# Sequence variation at the interface of a minibinder with human IFT22

The target is human intraflagellar transport protein 22 homolog (IFT22): MLKAKILFVGPCESGKTVLANFLTESSDITEYSPTQGVRILEFENPHVTSNNKGTGCEFELWDCGGDAKFESCWPALMKDAHGVVIVFNADIPSHRKEMEMWYSCFVQQPSLQDTQCMLIAHHKPGSGDDKGSLSLSPPLNKLKLVHSNLEDDPEEIRMEFIKYLKSIINSMSESRDREEMSIMT

The starting design is a 90-residue minibinder: QPPKLQKFRGTFPSGDTFEVEYNANKPREFLAPNAETSDGTEYIVIVKLIRDGDDDDYTLRVEKTYKLPNPDGDDDFEEVDLDFKIERIQ

A model of the two together, with the target as the first chain:
Amino acid sequence: MLKAKILFVGPCESGKTVLANFLTESSDITEYSPTQGVRILEFENPHVTSNNKGTGCEFELWDCGGDAKFESCWPALMKDAHGVVIVFNADIPSHRKEMEMWYSCFVQQPSLQDTQCMLIAHHKPGSGDDKGSLSLSPPLNKLKLVHSNLEDDPEEIRMEFIKYLKSIINSMSESRDREEMSIMT
Amino acid sequence: QPPKLQKFRGTFPSGDTFEVEYNANKPREFLAPNAETSDGTEYIVIVKLIRDGDDDDYTLRVEKTYKLPNPDGDDDFEEVDLDFKIERIQ
Repeated sequence: MLKAKILFVGPCESGKTVLANFLTESSDITEYSPTQGVRILEFENPHVTSNNKGTGCEFELWDCGGDAKFESCWPALMKDAHGVVIVFNADIPSHRKEMEMWYSCFVQQPSLQDTQCMLIAHHKPGSGDDKGSLSLSPPLNKLKLVHSNLEDDPEEIRMEFIKYLKSIINSMSESRDREEMSIMT
Repeated sequence: QPPKLQKFRGTFPSGDTFEVEYNANKPREFLAPNAETSDGTEYIVIVKLIRDGDDDDYTLRVEKTYKLPNPDGDDDFEEVDLDFKIERIQ
């Protein structure tokens, strides 16, 4: 059985915890206490299975605190991570400026592939419908960017998250198969 | 009614302590406290709230412990096996 570790990171007040709860169907908790640093949610998704024998896949979502006091922990949290989701609030301009730092810390420095990273632009209820005006600087503009509005269209982010999870599982399956072939020779 | 918060104290073998608050209405969630010992070493302690018997009979089990690297050192994030003393304090 494959078990994937996915980090959820991003600025404080990004809506990260609400999204994590929604996407894992885990709880109604709307805020994670920053004094604890990270919250781990175990979940499965019935639409994501291993290619071999239809075996189920398990996931750990690591909801990482966004407070700068945890910065010394961030490189260690990335150990053995299979993917990173960076969540920001589309309505908070300072979050856009911070995105370069989050990408540097969780993608560039750990040498994660860009395909292992997904960006979520979270929109608060009642916000303007301005998805097309959001622009990120290179290299962030090459990453998968998905918009989230849980009031208007919650299914969109759910489906995109399923696609993301499938991509991660497929990449892990290919790496495992290569490694097994190498050992057998 | 307000949520039932559970408070626990974990004690490292060194005698240093950390505290965790956990919402008992969501017992399947894991909390990973960031804890520091008196020598400046930081840890991520992954805990699971275990319901044992009646509504208010919870225990806290340490599932994994990770030692964080020193800022000045070359150490990597390392899983360690420490024996904690766990006690409920609220």

The site on the target comprises a strand running from Gly37 to Phe43, the neighboring strand residue Trp62, a preceding loop from Glu25 to Gln36, and a largely helical stretch from Phe70 to Lys79. All structures are predicted, and every effect described reflects a computed assessment of the interface rather than a measurement.

Each design is made from, and compared with, the best so far, called the reference. Mutations always refer to the binder. The first reference is the starting design, which cannot be placed reliably on the target.

## 1. Glu29Val/Ile46Leu

Glu29 and Ile46 lie in the binder's third and fourth strands, with no assignable contacts. The predicted effect of replacing them is about neutral, and the reference stands. Placement on the target remains uncertain.

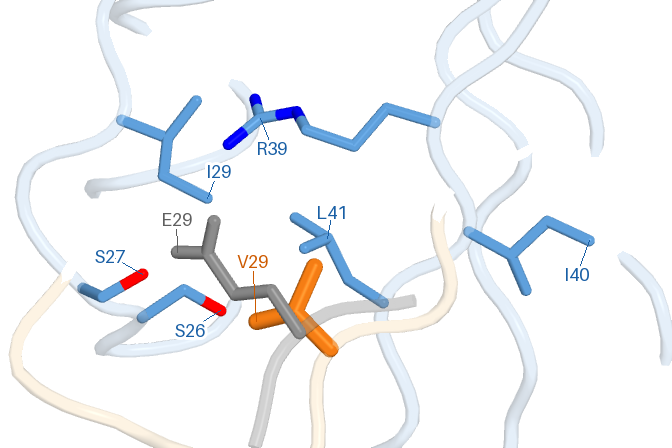
Glu29Val, with the old side chain in gray, the new in orange, and target residues including Arg39, Ile40 and Leu41 in blue. Throughout, dashed lines are the polar contacts of just the one model drawn; only those that persist from model to model count as bonds in the text.

## 2. Pro33Gln/Leu68Phe

This design replaces a third-strand proline with glutamine and a loop leucine with an aromatic residue. It is disfavored by the calculation. No dependable pose emerges, so contacts cannot explain the result.

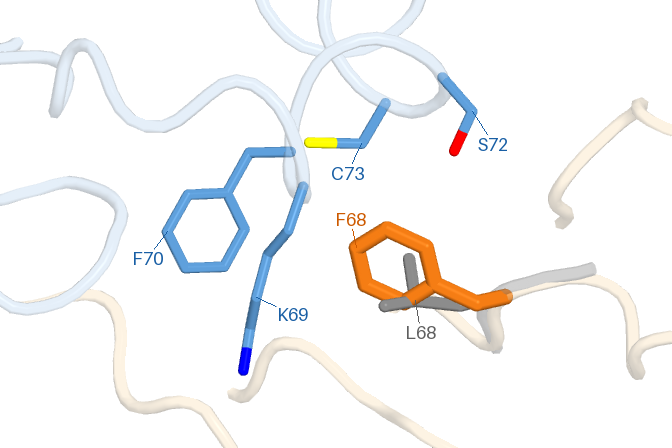
Leu68Phe near target Phe70, Ser72 and Cys73, with the old binder superposed on the new pose.

## 3. Ala32Gly/Asn34Thr

Both mutations fall in the third strand, one removing a methyl group and the other introducing a β-branched side chain. The predicted effect is negative, and the binder's orientation is still unresolved.

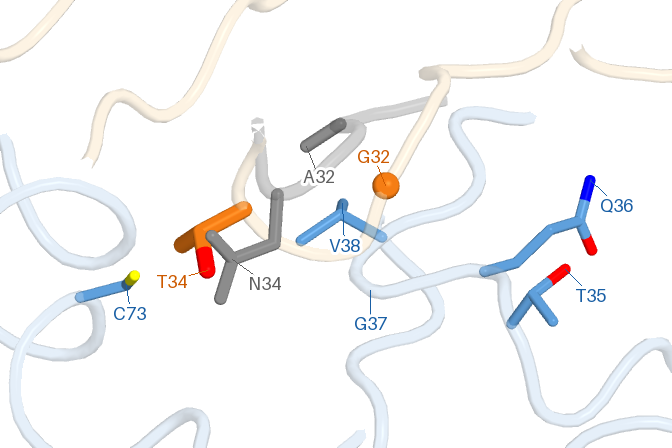
Ala32Gly/Asn34Thr near target Thr35 to Val38, with the old binder superposed on the new pose.

## 4. Ala32Val/Ile46Leu/Pro69Met

Here strand position 32 gains bulk, Ile46 becomes its isomer, and a loop proline gives way to flexible methionine. The calculation disfavors the combination, again without a geometry reliable enough to interpret.

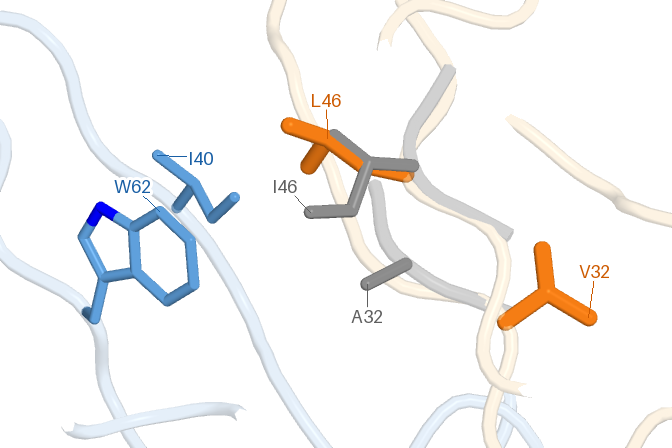
Ile46Leu and Ala32Val near target Ile40 and Trp62, with the old binder superposed on the new pose.

## 5. Asn23Asp/Ile44Leu/Lys48Arg

These conservative mutations affect Asn23 in the second strand and Ile44 and Lys48 in the fourth, none of which has a defined partner. The modelled interface improves greatly, and this design becomes the reference.

A credible pose appears, with the binder's third strand paired against the target strand. Binder Arg48 forms a salt bridge with target Glu42, Leu44 grazes target Ala76 and Leu77, and Asp23 makes no consistent contact. Arginine's long reach may help fix the orientation, although its contribution is not isolated.

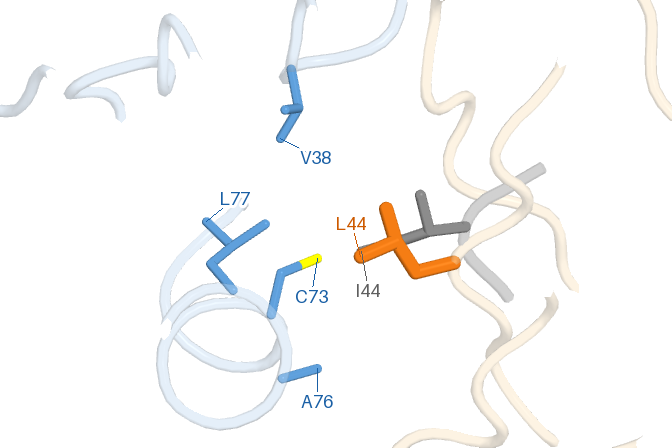
Ile44Leu beside target Val38, Cys73, Ala76 and Leu77.

## 6. Glu29Val/Pro33Leu/Phe77Tyr

In the reference, binder Glu29 forms a salt bridge with target Arg39 and rests on Leu41. Pro33 brushes target Gln36, and loop residue Phe77 covers target Pro75, Ala76 and Lys79. With all three mutated, the modelled interface deteriorates.

Val29 packs against target Arg39 and Leu33 against target Gln36, while Tyr77 retains the ring's contacts and adds hydrogen bonds to the target backbone. However, binder Arg28 loses its backbone pairing with target Glu42, which may outweigh these gains.

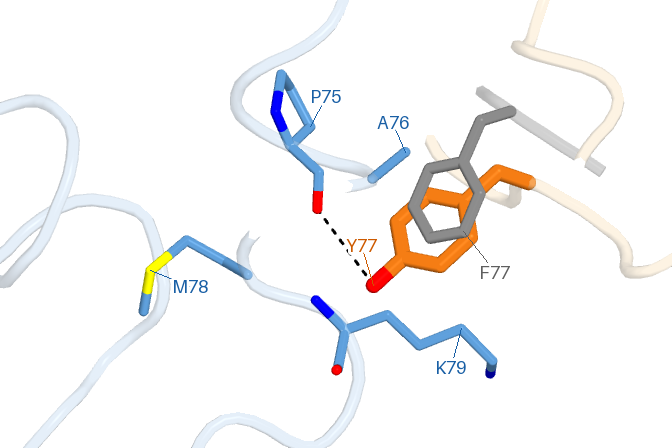
Phe77Tyr beside target Pro75, Ala76, Met78 and Lys79.

## 7. Arg28Ile/Glu29Phe/Leu44Asn

Loop residue Arg28 pairs with the backbone of target Glu42, Glu29 engages target Arg39, and Leu44 lightly meets the helical stretch. The predicted effect of their replacement is negative.

The binder adopts another pose, with Ile28 on target Ile29, Phe29 on target Ile40, and Asn44 hydrogen-bonded to target Ser72. These contacts apparently compensate poorly for the original arrangement.

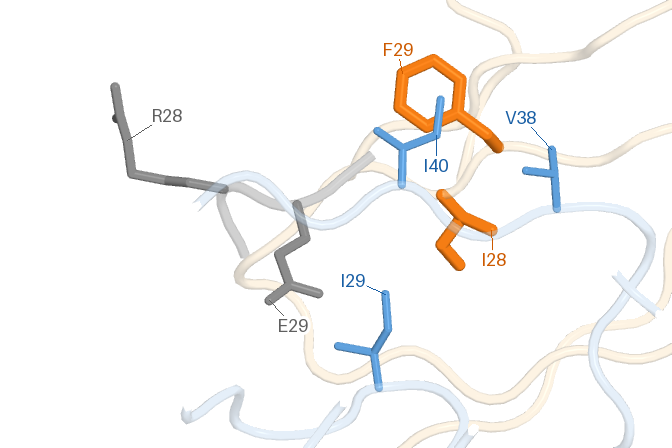
Glu29Phe and Arg28Ile near target Ile29, Val38 and Ile40, with the old binder superposed on the new pose.

## 8. Arg28Ile/Ala32Gly

Binder Arg28 and Ala32 make backbone hydrogen bonds with, and pack against, target Glu42 and Val38, respectively. This design is strongly disfavored by the calculation, and the defined pose disappears. Altering both ends of the pairing may loosen it, but the two mutations cannot be judged separately here.

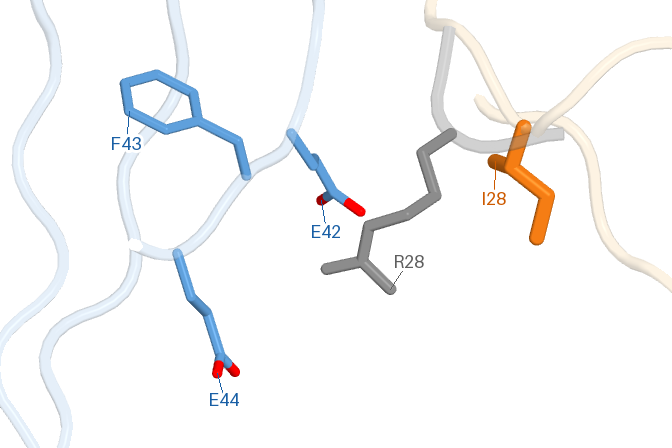
Arg28Ile beside target Glu42, Phe43 and Glu44.

## 9. Lys26Glu/Phe30Leu/Ala32Gly

Loop residue Lys26 touches target Ser27. In the paired strand, Phe30 lies over target Ile40 and Glu42, and Ala32 over target Val38. The predicted effect is large and positive, and all three mutations are carried forward.

Leu30 and Gly32 preserve the backbone pairing, Glu26 meets target Ser26, and packing extends to target Ile29, Tyr32 and Cys73. Smaller side chains plausibly let the strand settle more closely, though the charge reversal may also contribute.

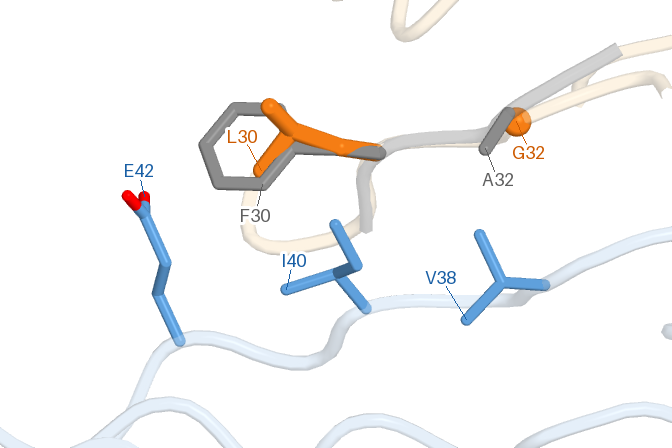
Phe30Leu/Ala32Gly beside target Val38, Ile40 and Glu42.

## 10. Glu21Leu/Asn34Val

Second-strand Glu21 rests against target Tyr32, and third-strand Asn34 against target Phe70 and Cys73. The modelled interface improves slightly, giving a new reference. Leu21 and Val34 keep the respective aromatic partners, which probably suit nonpolar side chains somewhat better.

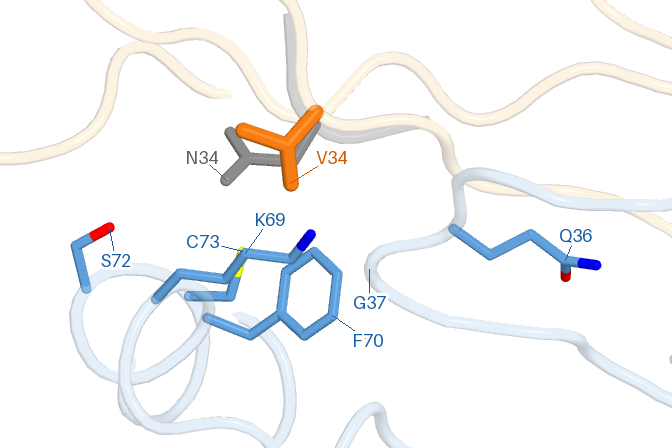
Asn34Val among target residues including Gln36, Phe70 and Cys73.

## 11. Arg28Asn/Leu44Met/Leu68Tyr

Besides its backbone pairing, Arg28 now hydrogen-bonds to target Thr24, Glu25 and Ser26. Leu44 makes only glancing contacts, and Leu68 sits on target Ser72 and Cys73. The calculation disfavors this design.

Asn28 retains the pairing but not the bonds to those target residues at positions 24 to 26, and binder Glu26 loses its loop contacts. Met44 packs against target Val38 and Leu77, and Tyr68 keeps leucine's partners. A looser hold on the target loop may explain the decline.

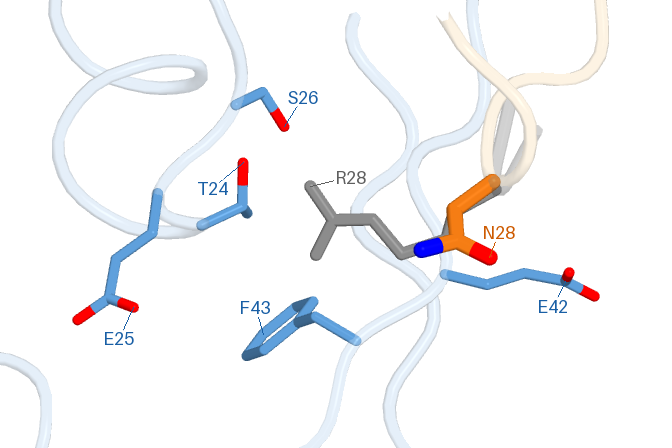
Arg28Asn near target Thr24, Glu25, Ser26 and Glu42.

## 12. Glu42Phe/Tyr66Val

The binder's own Glu42, in the fourth strand, skims target Ser72, while fifth-strand Tyr66 lies on target Ala76. The modelled interface fares about the same, and the reference is retained.

Phe42 finds no stable partner, and Val66 scarcely reaches target Ala76. New hydrogen bonds from the binder backbone to target Thr35 and Gln36 may offset the reduced packing.

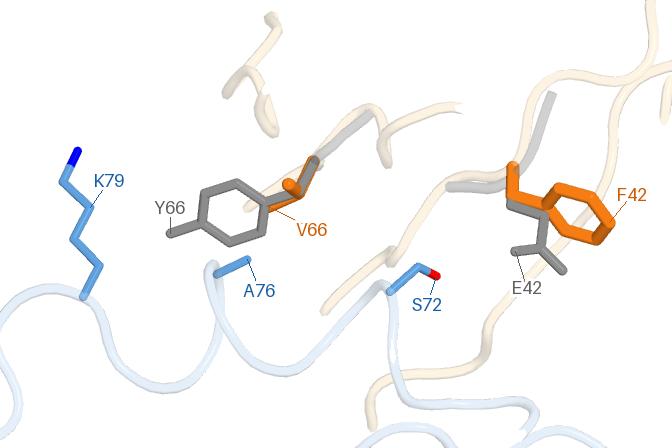
Tyr66Val and Glu42Phe near target Ser72, Ala76 and Lys79.

## 13. Leu21Glu/Arg28Ile/Ala35Leu

Leu21 contacts target Tyr32, Arg28 links the target loop and strand, and third-strand Ala35 has no regular partner. The predicted effect is negative.

Glu21 makes a backbone hydrogen bond to target Ser33, Leu35 remains unengaged, and Ile28 merely packs against target Arg39. Binder Glu29 also approaches the like-charged target Glu42. Repulsion and the loss of arginine's hydrogen bonds are both plausible costs.

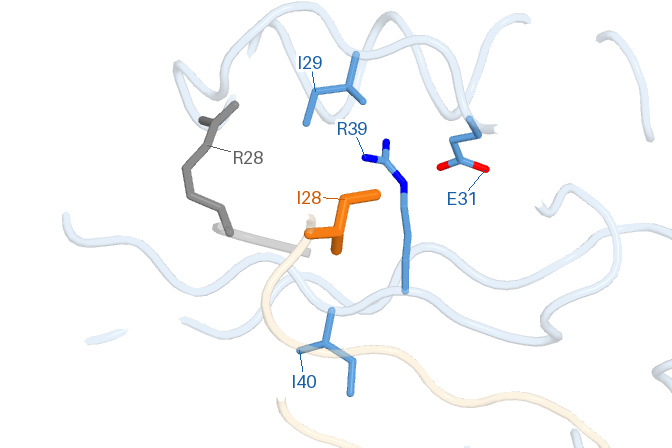
Arg28Ile near target Ile29, Glu31, Arg39 and Ile40, with the old binder superposed on the new pose.

## 14. Leu30Met/Leu31His

Within the paired strand, Leu30 contacts target Ile40 and Glu42, and Leu31 contacts target Arg39. The modelled interface deteriorates when both are replaced.

His31 stays on target Arg39, and Met30 keeps its backbone pairing but ceases to pack on target Glu42. Binder Arg28 gains salt bridges to target Glu42 and Glu44, suggesting that added charge pairs do not make up for a poorer central fit.

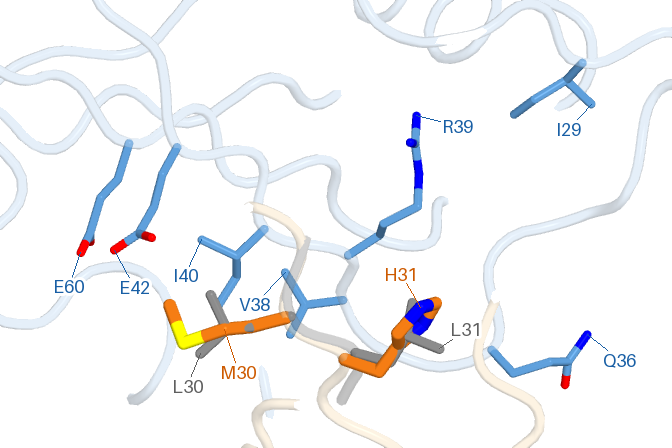
Leu30Met/Leu31His among target residues including Arg39, Ile40 and Glu42.

## 15. Leu30Phe/Leu68Val

Leu30, over target Ile40 and Glu42, reverts to phenylalanine, while Leu68, on target Ser72 and Cys73, is shortened. The predicted effect is strongly negative.

Both positions keep their partners, but binder Leu21, Ile46 and Tyr66 lose their packing on target Tyr32, Trp62 and Ala76, respectively. Consistent with design 9, the bulky ring may hold the surfaces apart, although Val68 could share responsibility.

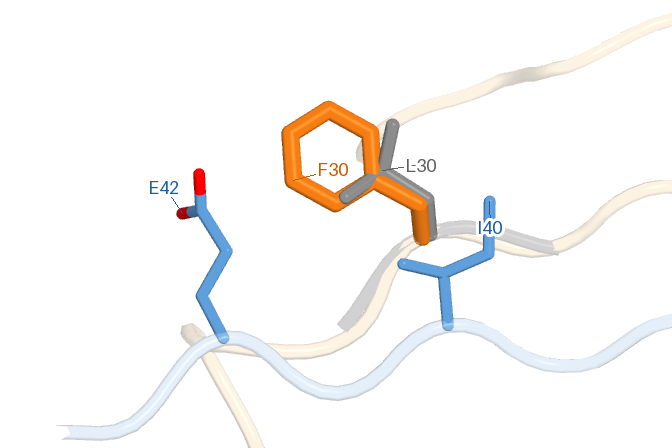
Leu30Phe beside target Ile40 and Glu42.

## 16. Asp23Asn/Glu29Val

Binder Asp23 touches target Ile29, while binder Glu29 contacts target Leu41 and forms a salt bridge with target Arg39. This design is slightly favored by the calculation and becomes the reference.

Asn23 hydrogen-bonds to target Asp28, and Val29 packs against target Arg39. A neutral amide probably suits the acidic loop better than a carboxylate does, and the salt bridge appears dispensable in this background.

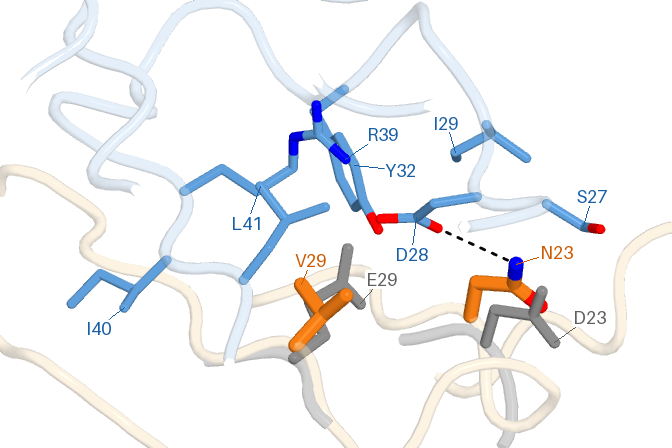
Glu29Val and Asp23Asn near target Asp28, Ile29, Arg39 and Leu41.

## 17. Arg28Thr/Ile46Leu/Leu68Pro

Arg28 pairs with target Glu42, Ile46 rests on target Ile40 and Trp62, and Leu68 meets target Ser72 and Cys73. The modelled interface deteriorates sharply, and the binder can no longer be placed reliably. Three contact regions change together, so the cause remains unresolved.

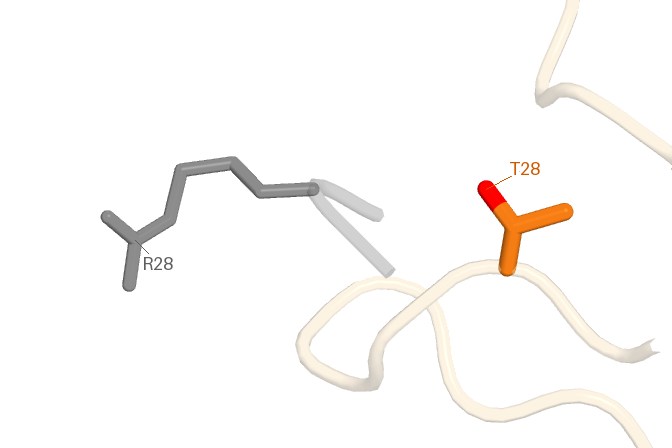
Arg28Thr, with the old binder superposed on the new pose and no target residue near enough to draw.

## 18. Leu21Tyr/Tyr66Met

Leu21 now only grazes target Tyr32, while Tyr66 lies against target Ala76. The calculation shows no clear preference, and the reference is kept.

Tyr21 remains marginal, Met66 preserves the contact with target Ala76, and binder Leu44 gains packing on target Leu77. Both mutated positions seem tolerant of substitution.

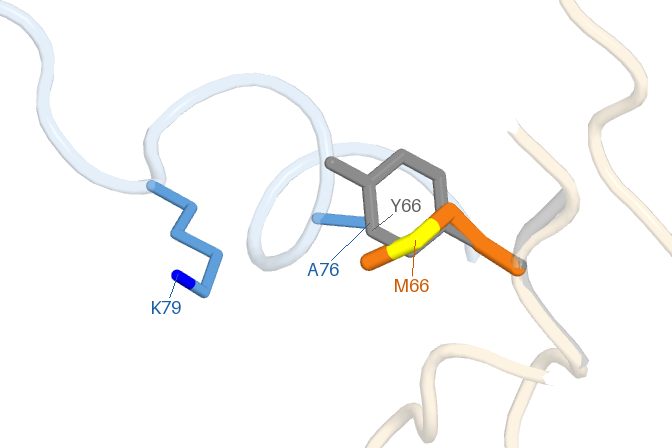
Tyr66Met beside target Ala76 and Lys79.

## The resulting design and the preferences of the site

The best design overall is design 16: QPPKLQKFRGTFPSGDTFEVLYNANEPRVLLGPVAETSDGTEYLVIVRLIRDGDDDDYTLRVEKTYKLPNPDGDDDFEEVDLDFKIERIQ

It carries Glu21Leu/Lys26Glu/Glu29Val/Phe30Leu/Ala32Gly/Asn34Val/Ile44Leu/Lys48Arg, with position 23 restored to asparagine. Its interface is predicted with confidence and is strongly favored over that of the starting design.

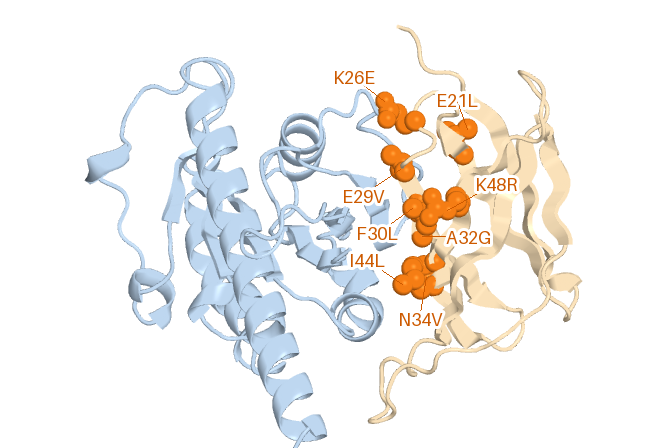
The final complex, with the target in pale blue, the binder in pale orange, and side chains that differ from the start as orange spheres.

The predictions favor a binder whose residues 28, 30, 32 and 34 pair through their backbones with the target between Thr35 and Glu42. Because mutations were made in groups, side-chain preferences are inferences. They point to arginine at binder position 28, leucine at 30 and 31, glycine at 32, and a small nonpolar residue at 34 against target Phe70.

Around this strand, the favored arrangement places binder Arg48 opposite target Glu42, Ile46 on target Ile40 and Trp62, and the hydrophobic Leu68 and Phe77 against the helical stretch. Polar residues at binder positions 23 and 26 hydrogen-bond to the target loop, while positions 21, 42 and 66 allow more latitude.

The predictions argue against a bulky aromatic residue at binder position 30, and against replacing Arg28 or Leu68, since every design that did so was disfavored. They also discourage adding hydrogen bonds or salt bridges at the expense of the central strand's pairing and close fit.